# Substitutions in an antibody Fv modeled against a bacterial acyl carrier protein

The target was an acyl carrier protein from a Bacteroidota bacterium. The site lay mainly on its C-terminal helices, together with the N-terminus and a nearby loop. Target and binder were modeled as complexes, so all structures and binding outcomes here are computed, not measured.

Target sequence: MISEKEFYKHLIQELGMELNDAERDFNFRSSSLWSSMLALVTIASIDAQYGVLVSSSQMKQAQTLGDLFEIVVQNQG

Starting Fv: VH: QVQLVQSGAEVKKPGSSVKVSCKASGYTSTDDVFNWVRQAPGQGLEWMGEINLEDGSTYYNEKFKAKATITADKSTSTAYMELSSLRSEDTAVYYCARTPPIRRRYMIYWGQGTTVTVSS VL: DIQMTQSPSSLSASVGDRVTITCRASQDIYKLVNWYQQKPGKAPKLLIYYADDLESGVPSRFSGSGSGTDFTFTISSLQPEDIATYFCQQYRSKLYTFGGGTKVEIK

Numbering is sequential along each chain. Binder residues and substitutions are marked VH or VL, and unmarked residues belong to the target. Initially, VL covered Met1, Ile2, Glu4, Arg24 and the helical face from Phe69 to Gln74, while VH reached Ser57, Gln61 and Glu70.

## The heavy-chain loops and the light-chain rim

Round 1 combined VH L53P, I102P and R103H with VL L95Q. Of the original residues, only VH Ile102 in CDR-H3 reached the target, grazing Gln61 and Asp67. The variant ranked higher and became the current lead. VH Pro102 also brushed Gln63, VH His103 grazed Asp67, and VH Arg104 replaced VH Asp31 against Gln61. Proline may have stiffened the loop usefully, although no substitution was isolated.

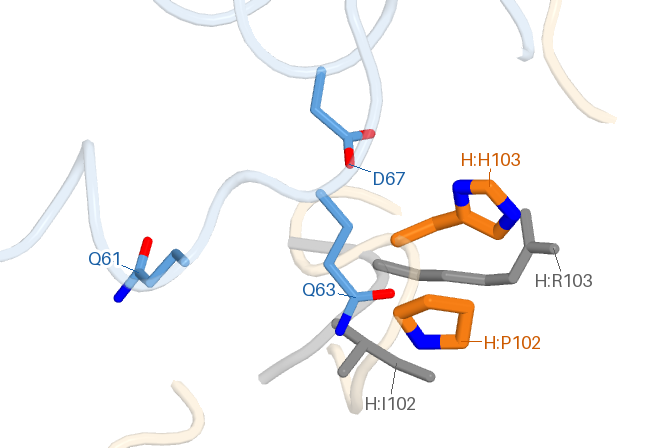
VH I102P and R103H near Gln61, Gln63 and Asp67, with old side chains gray, new ones orange and target residues blue. Dashes in these pictures mark polar contacts in a single prediction; only those that persist from model to model count as bonds in the text.

Round 2 paired VH Y106F with VL D53R. VH Tyr106 had lightly touched Arg24 and Glu70, and VL Asp53 in CDR-L2 had formed a salt bridge with Arg24. Predicted binding was greatly reduced, and the complex could not be modeled reliably. Facing Arg24 with another positive charge was a plausible cause.

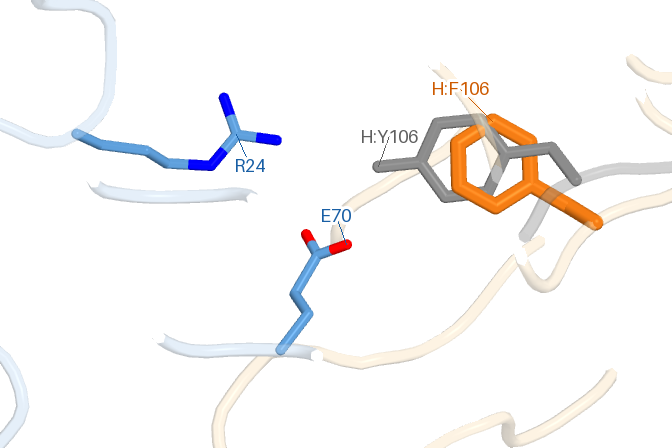
VH Y106F near Arg24 and Glu70, overlaid on the earlier pose.

Round 3 introduced VL S93L at a CDR-L3 position without lasting target contact. It was predicted to be deleterious. The leucine found no partner, and VH Arg105 lost a salt bridge to Asp67 present in the current lead. Any effect of the added bulk was presumably indirect.

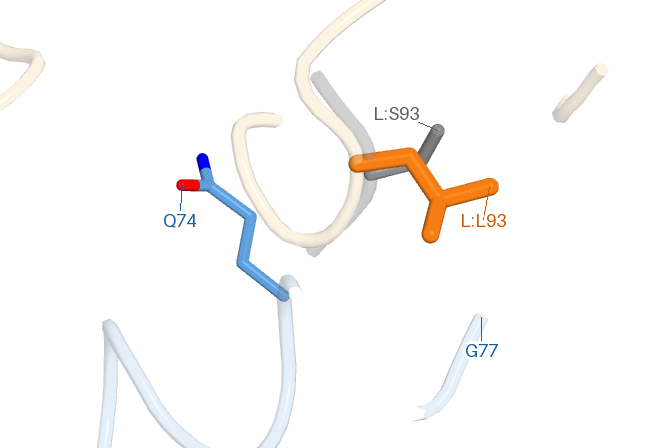
VL S93L near Gln74 and Gly77.

## The light-chain face and neighboring CDR-H3

Round 4 made VL D28A, Y30Q, Y50F and Y91R. In CDR-L1, VL Asp28 had rested against Met1, while VL Tyr30 covered Met1, Ile2, Phe69 and Val73 and hydrogen-bonded to the Ile2 backbone. VL Tyr50 had hydrogen-bonded to Glu4 and leaned on Arg24. VL Tyr91 had lain against Glu70, its backbone bonded to Gln74. The set was computed to be strongly unfavorable, with no dependable pose. Losing these tyrosines together probably removed both nonpolar surface and hydrogen bonds.

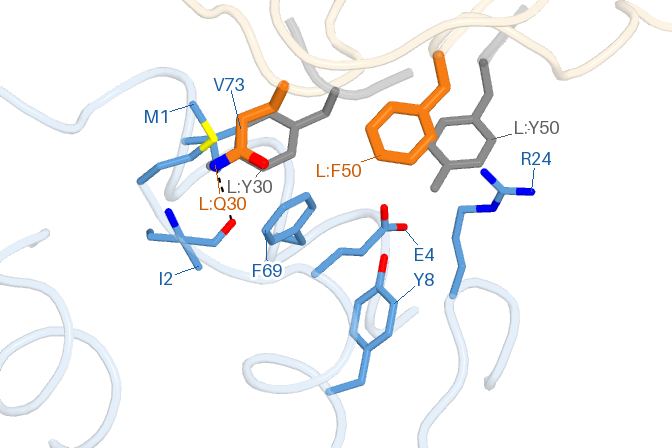
VL Y30Q and Y50F with Met1, Ile2, Glu4, Arg24, Phe69 and Val73.

Round 5 combined VH R104L and Y106N with VL D53Q and Y91N, replacing residues that had contacted Gln61, Arg24, Glu70 and Gln74. The variant ranked lower. VH Leu104 moved to Gln58, VH Asn106 lost contact, and VL Asn91 only grazed Gln74. VL Gln53 still hydrogen-bonded to Arg24 but lacked a complementary charge. New VH hydrogen bonds to Ser57 and Asp67 apparently did not offset the losses.

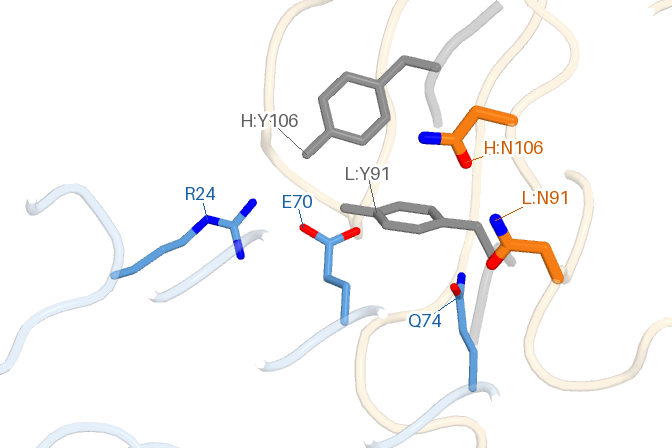
VL Y91N and VH Y106N near Arg24, Glu70 and Gln74.

Round 6 tested VL Y30F and D53L, at the residues bonded to the Ile2 backbone and Arg24, respectively. The pair was inferior by the score. VL Phe30 retained Ile2, Phe69 and Val73 but lost Met1 and the hydrogen bond, and VL Leu53 merely brushed Arg24. Despite added contacts around Glu70, nonpolar side chains seemed poor replacements for these polar interactions.

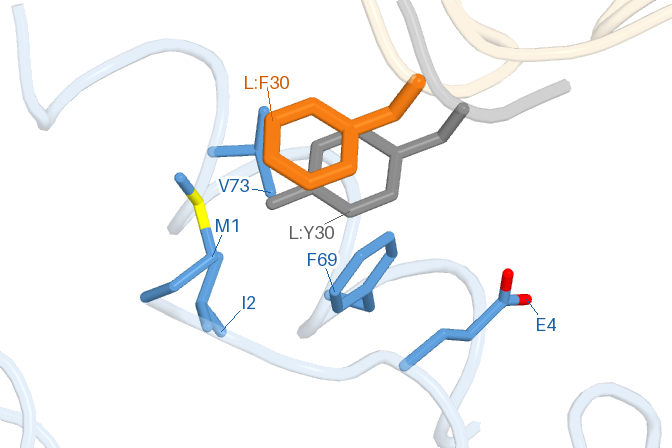
VL Y30F with Met1, Ile2, Glu4, Phe69 and Val73.

Round 7 changed CDR-L3 with VL Y91I and K94R. Both original residues had contacted Gln74, and the tyrosine also Glu70. The variant ranked far lower, and its placement was uncertain. A branched isoleucine may have fitted poorly where the flat ring had lain, but the arginine could also have contributed.

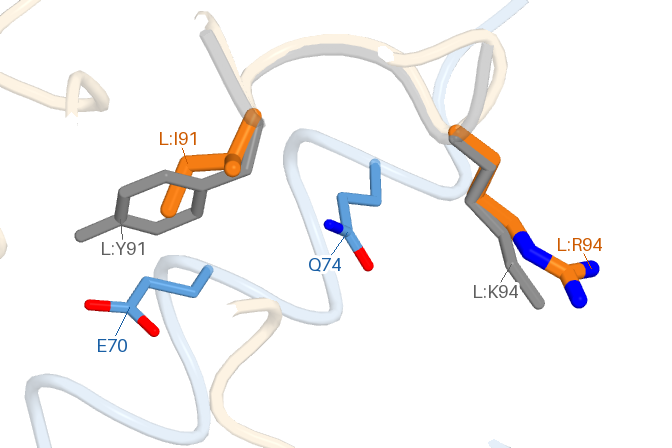
VL Y91I and K94R near Glu70 and Gln74, overlaid on the earlier pose.

Round 8 joined VH H103Q to VL D28F, Y30S and Y96R. The CDR-L1 pair had covered the N-terminal patch, while VH His103 and VL Tyr96 had grazed Asp67 and Gln74, respectively. Predicted binding was sharply reduced, and no credible complex emerged. Serine was probably too small to span the nonpolar surface beneath VL Tyr30.

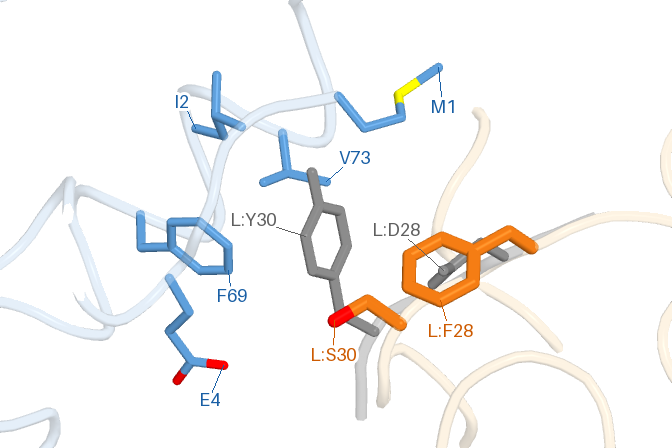
VL Y30S and D28F with Met1, Ile2, Glu4, Phe69 and Val73.

Round 9 made only VL D28M, where the aspartate had rested against Met1. The substitution was computed to be unfavorable. Methionine kept the same partner and gained no other, so the contacts did not explain the decline.

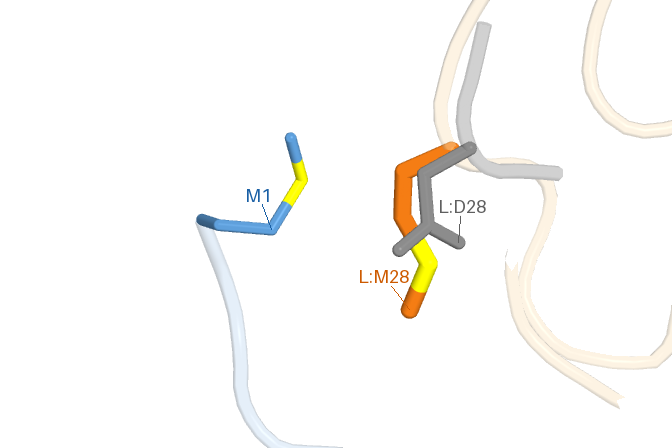
VL D28M beside Met1.

Round 10 combined VH R105Q and Y106F with VL Y30L and R92Q. VH Arg105 had formed salt bridges with Asp67 and Glu70, which VH Tyr106 also grazed. VL Tyr30 and VL Arg92 had both lain against Val73, the latter bonding to its backbone. The combination was predicted to be severely deleterious and gave no reliable pose. Lost charge pairing and lost aromatic coverage were both likely contributors.

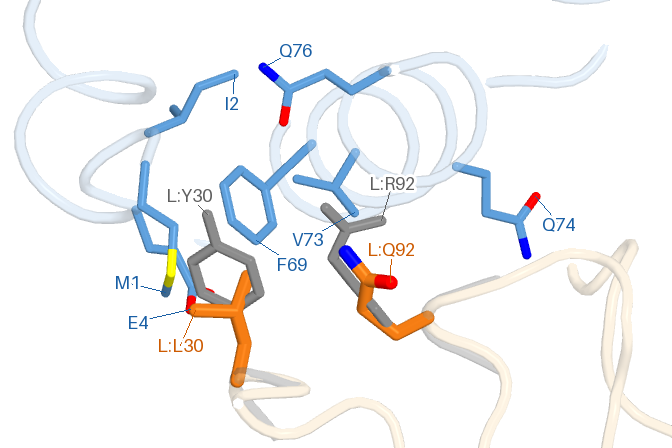
VL Y30L and R92Q near Met1, Ile2, Phe69, Val73 and Gln74, overlaid on the earlier pose.

Round 11 paired the reversion VH P102I with VL Y30H. The proline had skimmed Gln61, Gln63 and Asp67, and the tyrosine had spanned the patch from Met1 to Val73. This variant ranked far lower. VL His30 kept only Met1 and Phe69, VH Ile102 lost contact, and VH Arg105 left both Asp67 and Glu70. Weakened anchoring in both chains probably outweighed small gains at Val73 and Asn75.

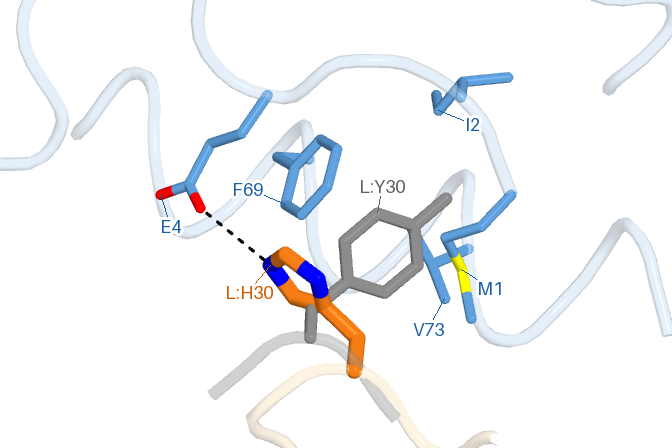
VL Y30H with Met1, Ile2, Glu4, Phe69 and Val73.

## CDR-H3 and the contacts around the C-terminal helix

Round 12 introduced VH P100T at a CDR-H3 position with no persistent target contact. Predicted binding was improved, and the variant became the current lead. The threonine also stayed clear of the target, but VH Arg105 exchanged its Asp67 salt bridge for contact with Ile71 and a hydrogen bond to Gln74. Removing the proline's backbone constraint may have let the loop settle better along the helix.

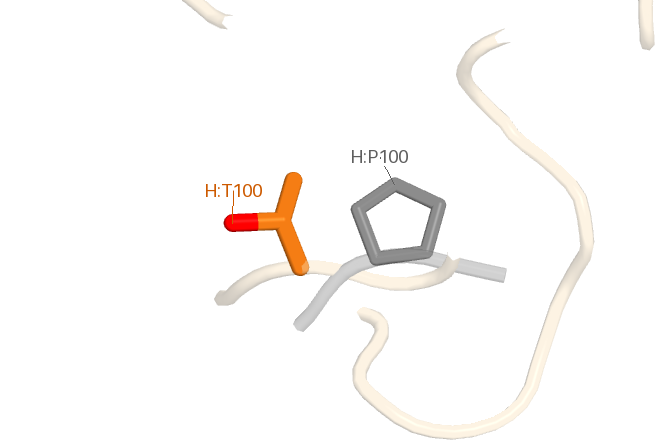
VH P100T, with no target residue close enough to be drawn.

Round 13 made VH N52D and R104K with VL Y30K and R92K. VH Asn52 had hydrogen-bonded to Ser57, and VH Arg104 had touched Gln61 and Gln63. VL Tyr30 had bonded to the backbone of Ile2, and VL Arg92 to those of Val73 and Gly77. The result was far inferior by the score. The lysines preserved some packing, but all these hydrogen bonds disappeared. Positive charge alone seemed insufficient to replace arginine's broad hydrogen-bonding group.

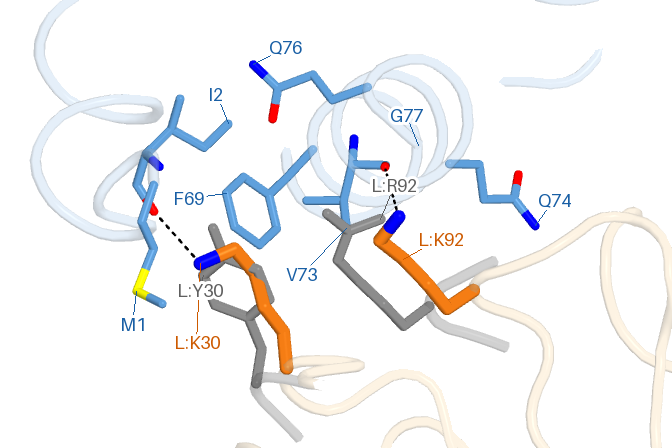
VL Y30K and R92K near Met1, Ile2, Phe69, Val73 and Gly77.

Round 14 combined VH R105Q with VL D28N, Y50H and Y91F. VH Arg105 had contacted Asp67, Glu70, Ile71 and Gln74, and the VL residues had engaged Met1, Glu4, Arg24, Glu70 and Gln74. The set was computed to be highly unfavorable, and its pose was unresolved. Glutamine could not retain the Glu70 salt bridge, one possible cause among several.

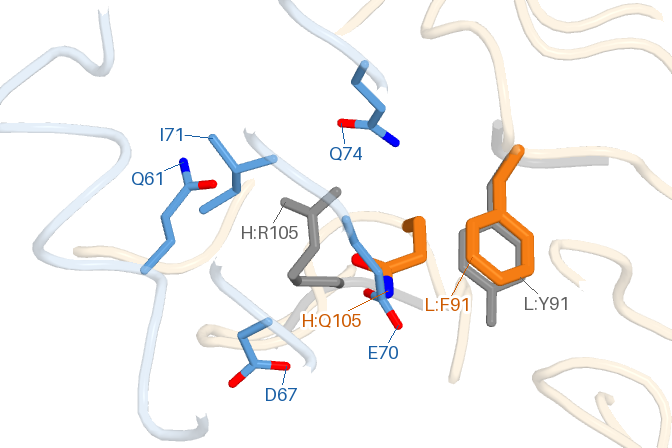
VH R105Q and VL Y91F near Asp67, Glu70, Ile71 and Gln74, overlaid on the earlier pose.

Round 15 made VL D28I, Y30M, R92M and S93T. The original residues had covered the N-terminal patch, bonded to the Ile2, Val73 and Gly77 backbones, and grazed Gln74. Predicted binding fell steeply, with no trustworthy model of the complex. Methionines offered nonpolar bulk but could not donate side-chain hydrogen bonds, which probably mattered here.

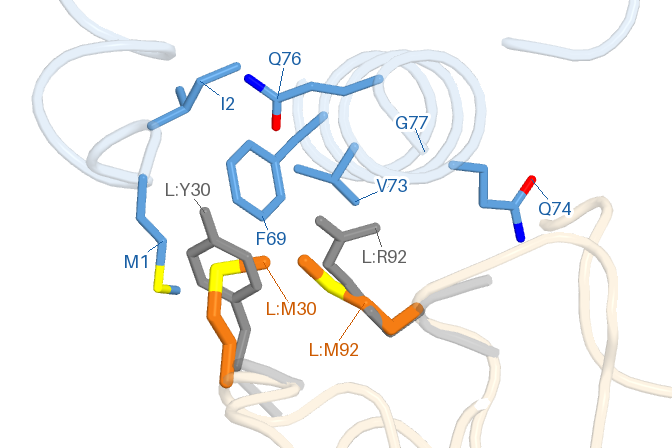
VL Y30M and R92M near Ile2, Phe69, Val73 and Gly77, overlaid on the earlier pose.

Round 16 tested VL K94S, where the lysine had lain against Gln74. It ranked lower. Serine only skimmed Gln74, and VH Arg105 lost its Gln74 hydrogen bond and Asp67 contact. The long lysine may have helped hold Gln74 between the two chains.

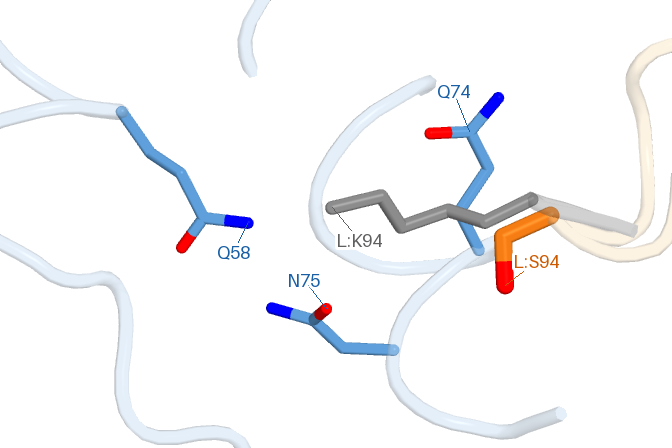
VL K94S near Gln58, Gln74 and Asn75.

Round 17 combined VH R105V and Y106R with VL Y50R and R92G. Both VH residues had bonded to Glu70, VL Tyr50 to Glu4, and VL Arg92 to the Val73 and Gly77 backbones. The variant was predicted to be strongly deleterious and could not be placed with confidence. The new arginines, though near acidic residues, apparently did not replace those removed, and Arg24 may have repelled them.

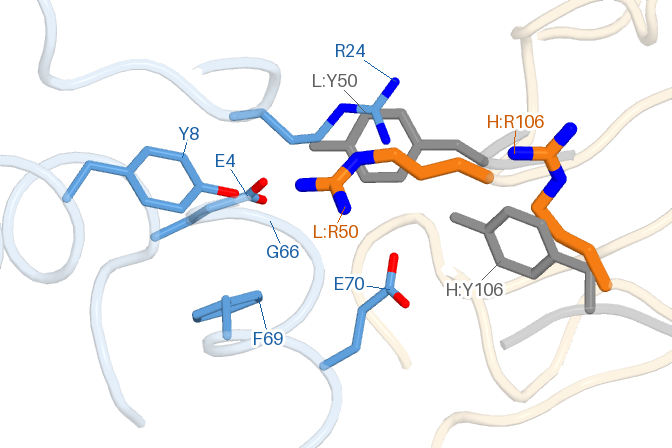
VL Y50R and VH Y106R near Glu4, Arg24, Phe69 and Glu70, overlaid on the earlier pose.

## CDR-H2 and the surface around Ser57

Round 18 paired VH N52Y and S57E. VH Asn52 had hydrogen-bonded to the target's Ser57, whereas VH Ser57 had no regular partner. The pair was superior by the score and became the current lead. VH Tyr52 lay across Ser57, Gln58 and Gln61, and VH Glu57 lightly touched Ser55 and Ser57. The ring's broader coverage was a plausible reason, although the substitutions were not tested separately.

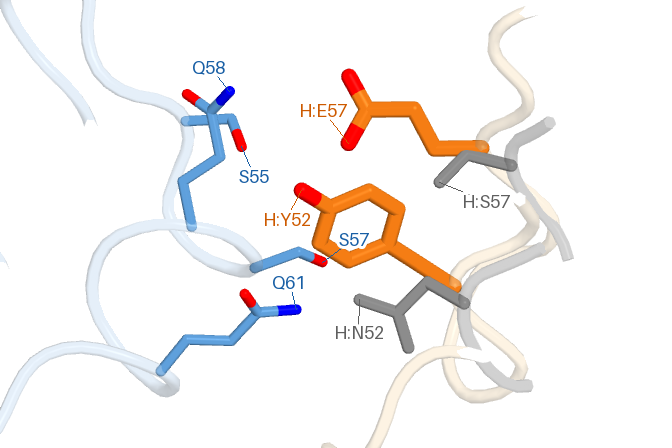
VH N52Y and S57E with the target's Ser55, Ser57, Gln58 and Gln61.

## The resulting interface

The round 18 design was the best overall, ranking far above the start with a confidently modeled interface. It carried VH N52Y, L53P, S57E, P100T, I102P and R103H, and VL L95Q.

Final Fv: VH: QVQLVQSGAEVKKPGSSVKVSCKASGYTSTDDVFNWVRQAPGQGLEWMGEIYPEDGETYYNEKFKAKATITADKSTSTAYMELSSLRSEDTAVYYCARTTPPHRRYMIYWGQGTTVTVSS VL: DIQMTQSPSSLSASVGDRVTITCRASQDIYKLVNWYQQKPGKAPKLLIYYADDLESGVPSRFSGSGSGTDFTFTISSLQPEDIATYFCQQYRSKQYTFGGGTKVEIK

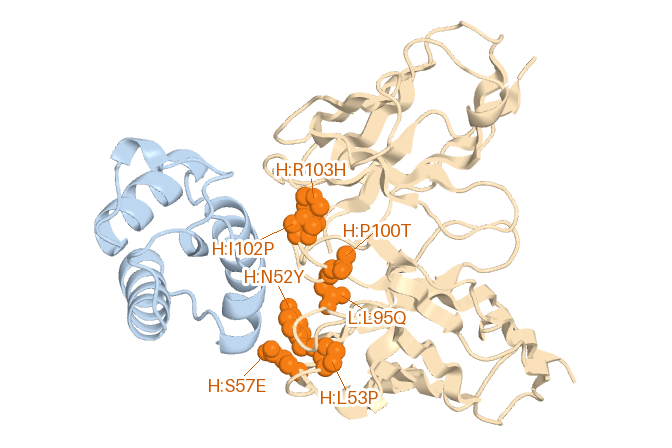
The final complex, with the target pale blue, the binder pale orange and side chains that differ from the start as orange spheres.

The predictions favored a hydrogen-bonding aromatic, VL Tyr30, over Met1, Ile2, Phe69 and Val73, with VL Asp28 alongside. They favored VL Tyr50 at Glu4 and acidic VL Asp53 opposite Arg24. On the C-terminal helix, they favored VH Arg105, VH Tyr106 and VL Tyr91 around Glu70, the long VL Lys94 against Gln74, and VL Arg92 donating hydrogen bonds to the backbone at Val73 and Gly77. Most of these preferences were inferred from grouped substitutions.

Gains came with changes in CDR-H2 and CDR-H3, including threonine at VH 100 and, as part of a pair, tyrosine at VH 52 over Ser57 to Gln61. The predictions argued against replacing the light-chain tyrosines or the arginines at VH 105 and VL 92, placing positive charge opposite Arg24, shortening VL Lys94, or adding nonpolar bulk at VL 28 or VL 93.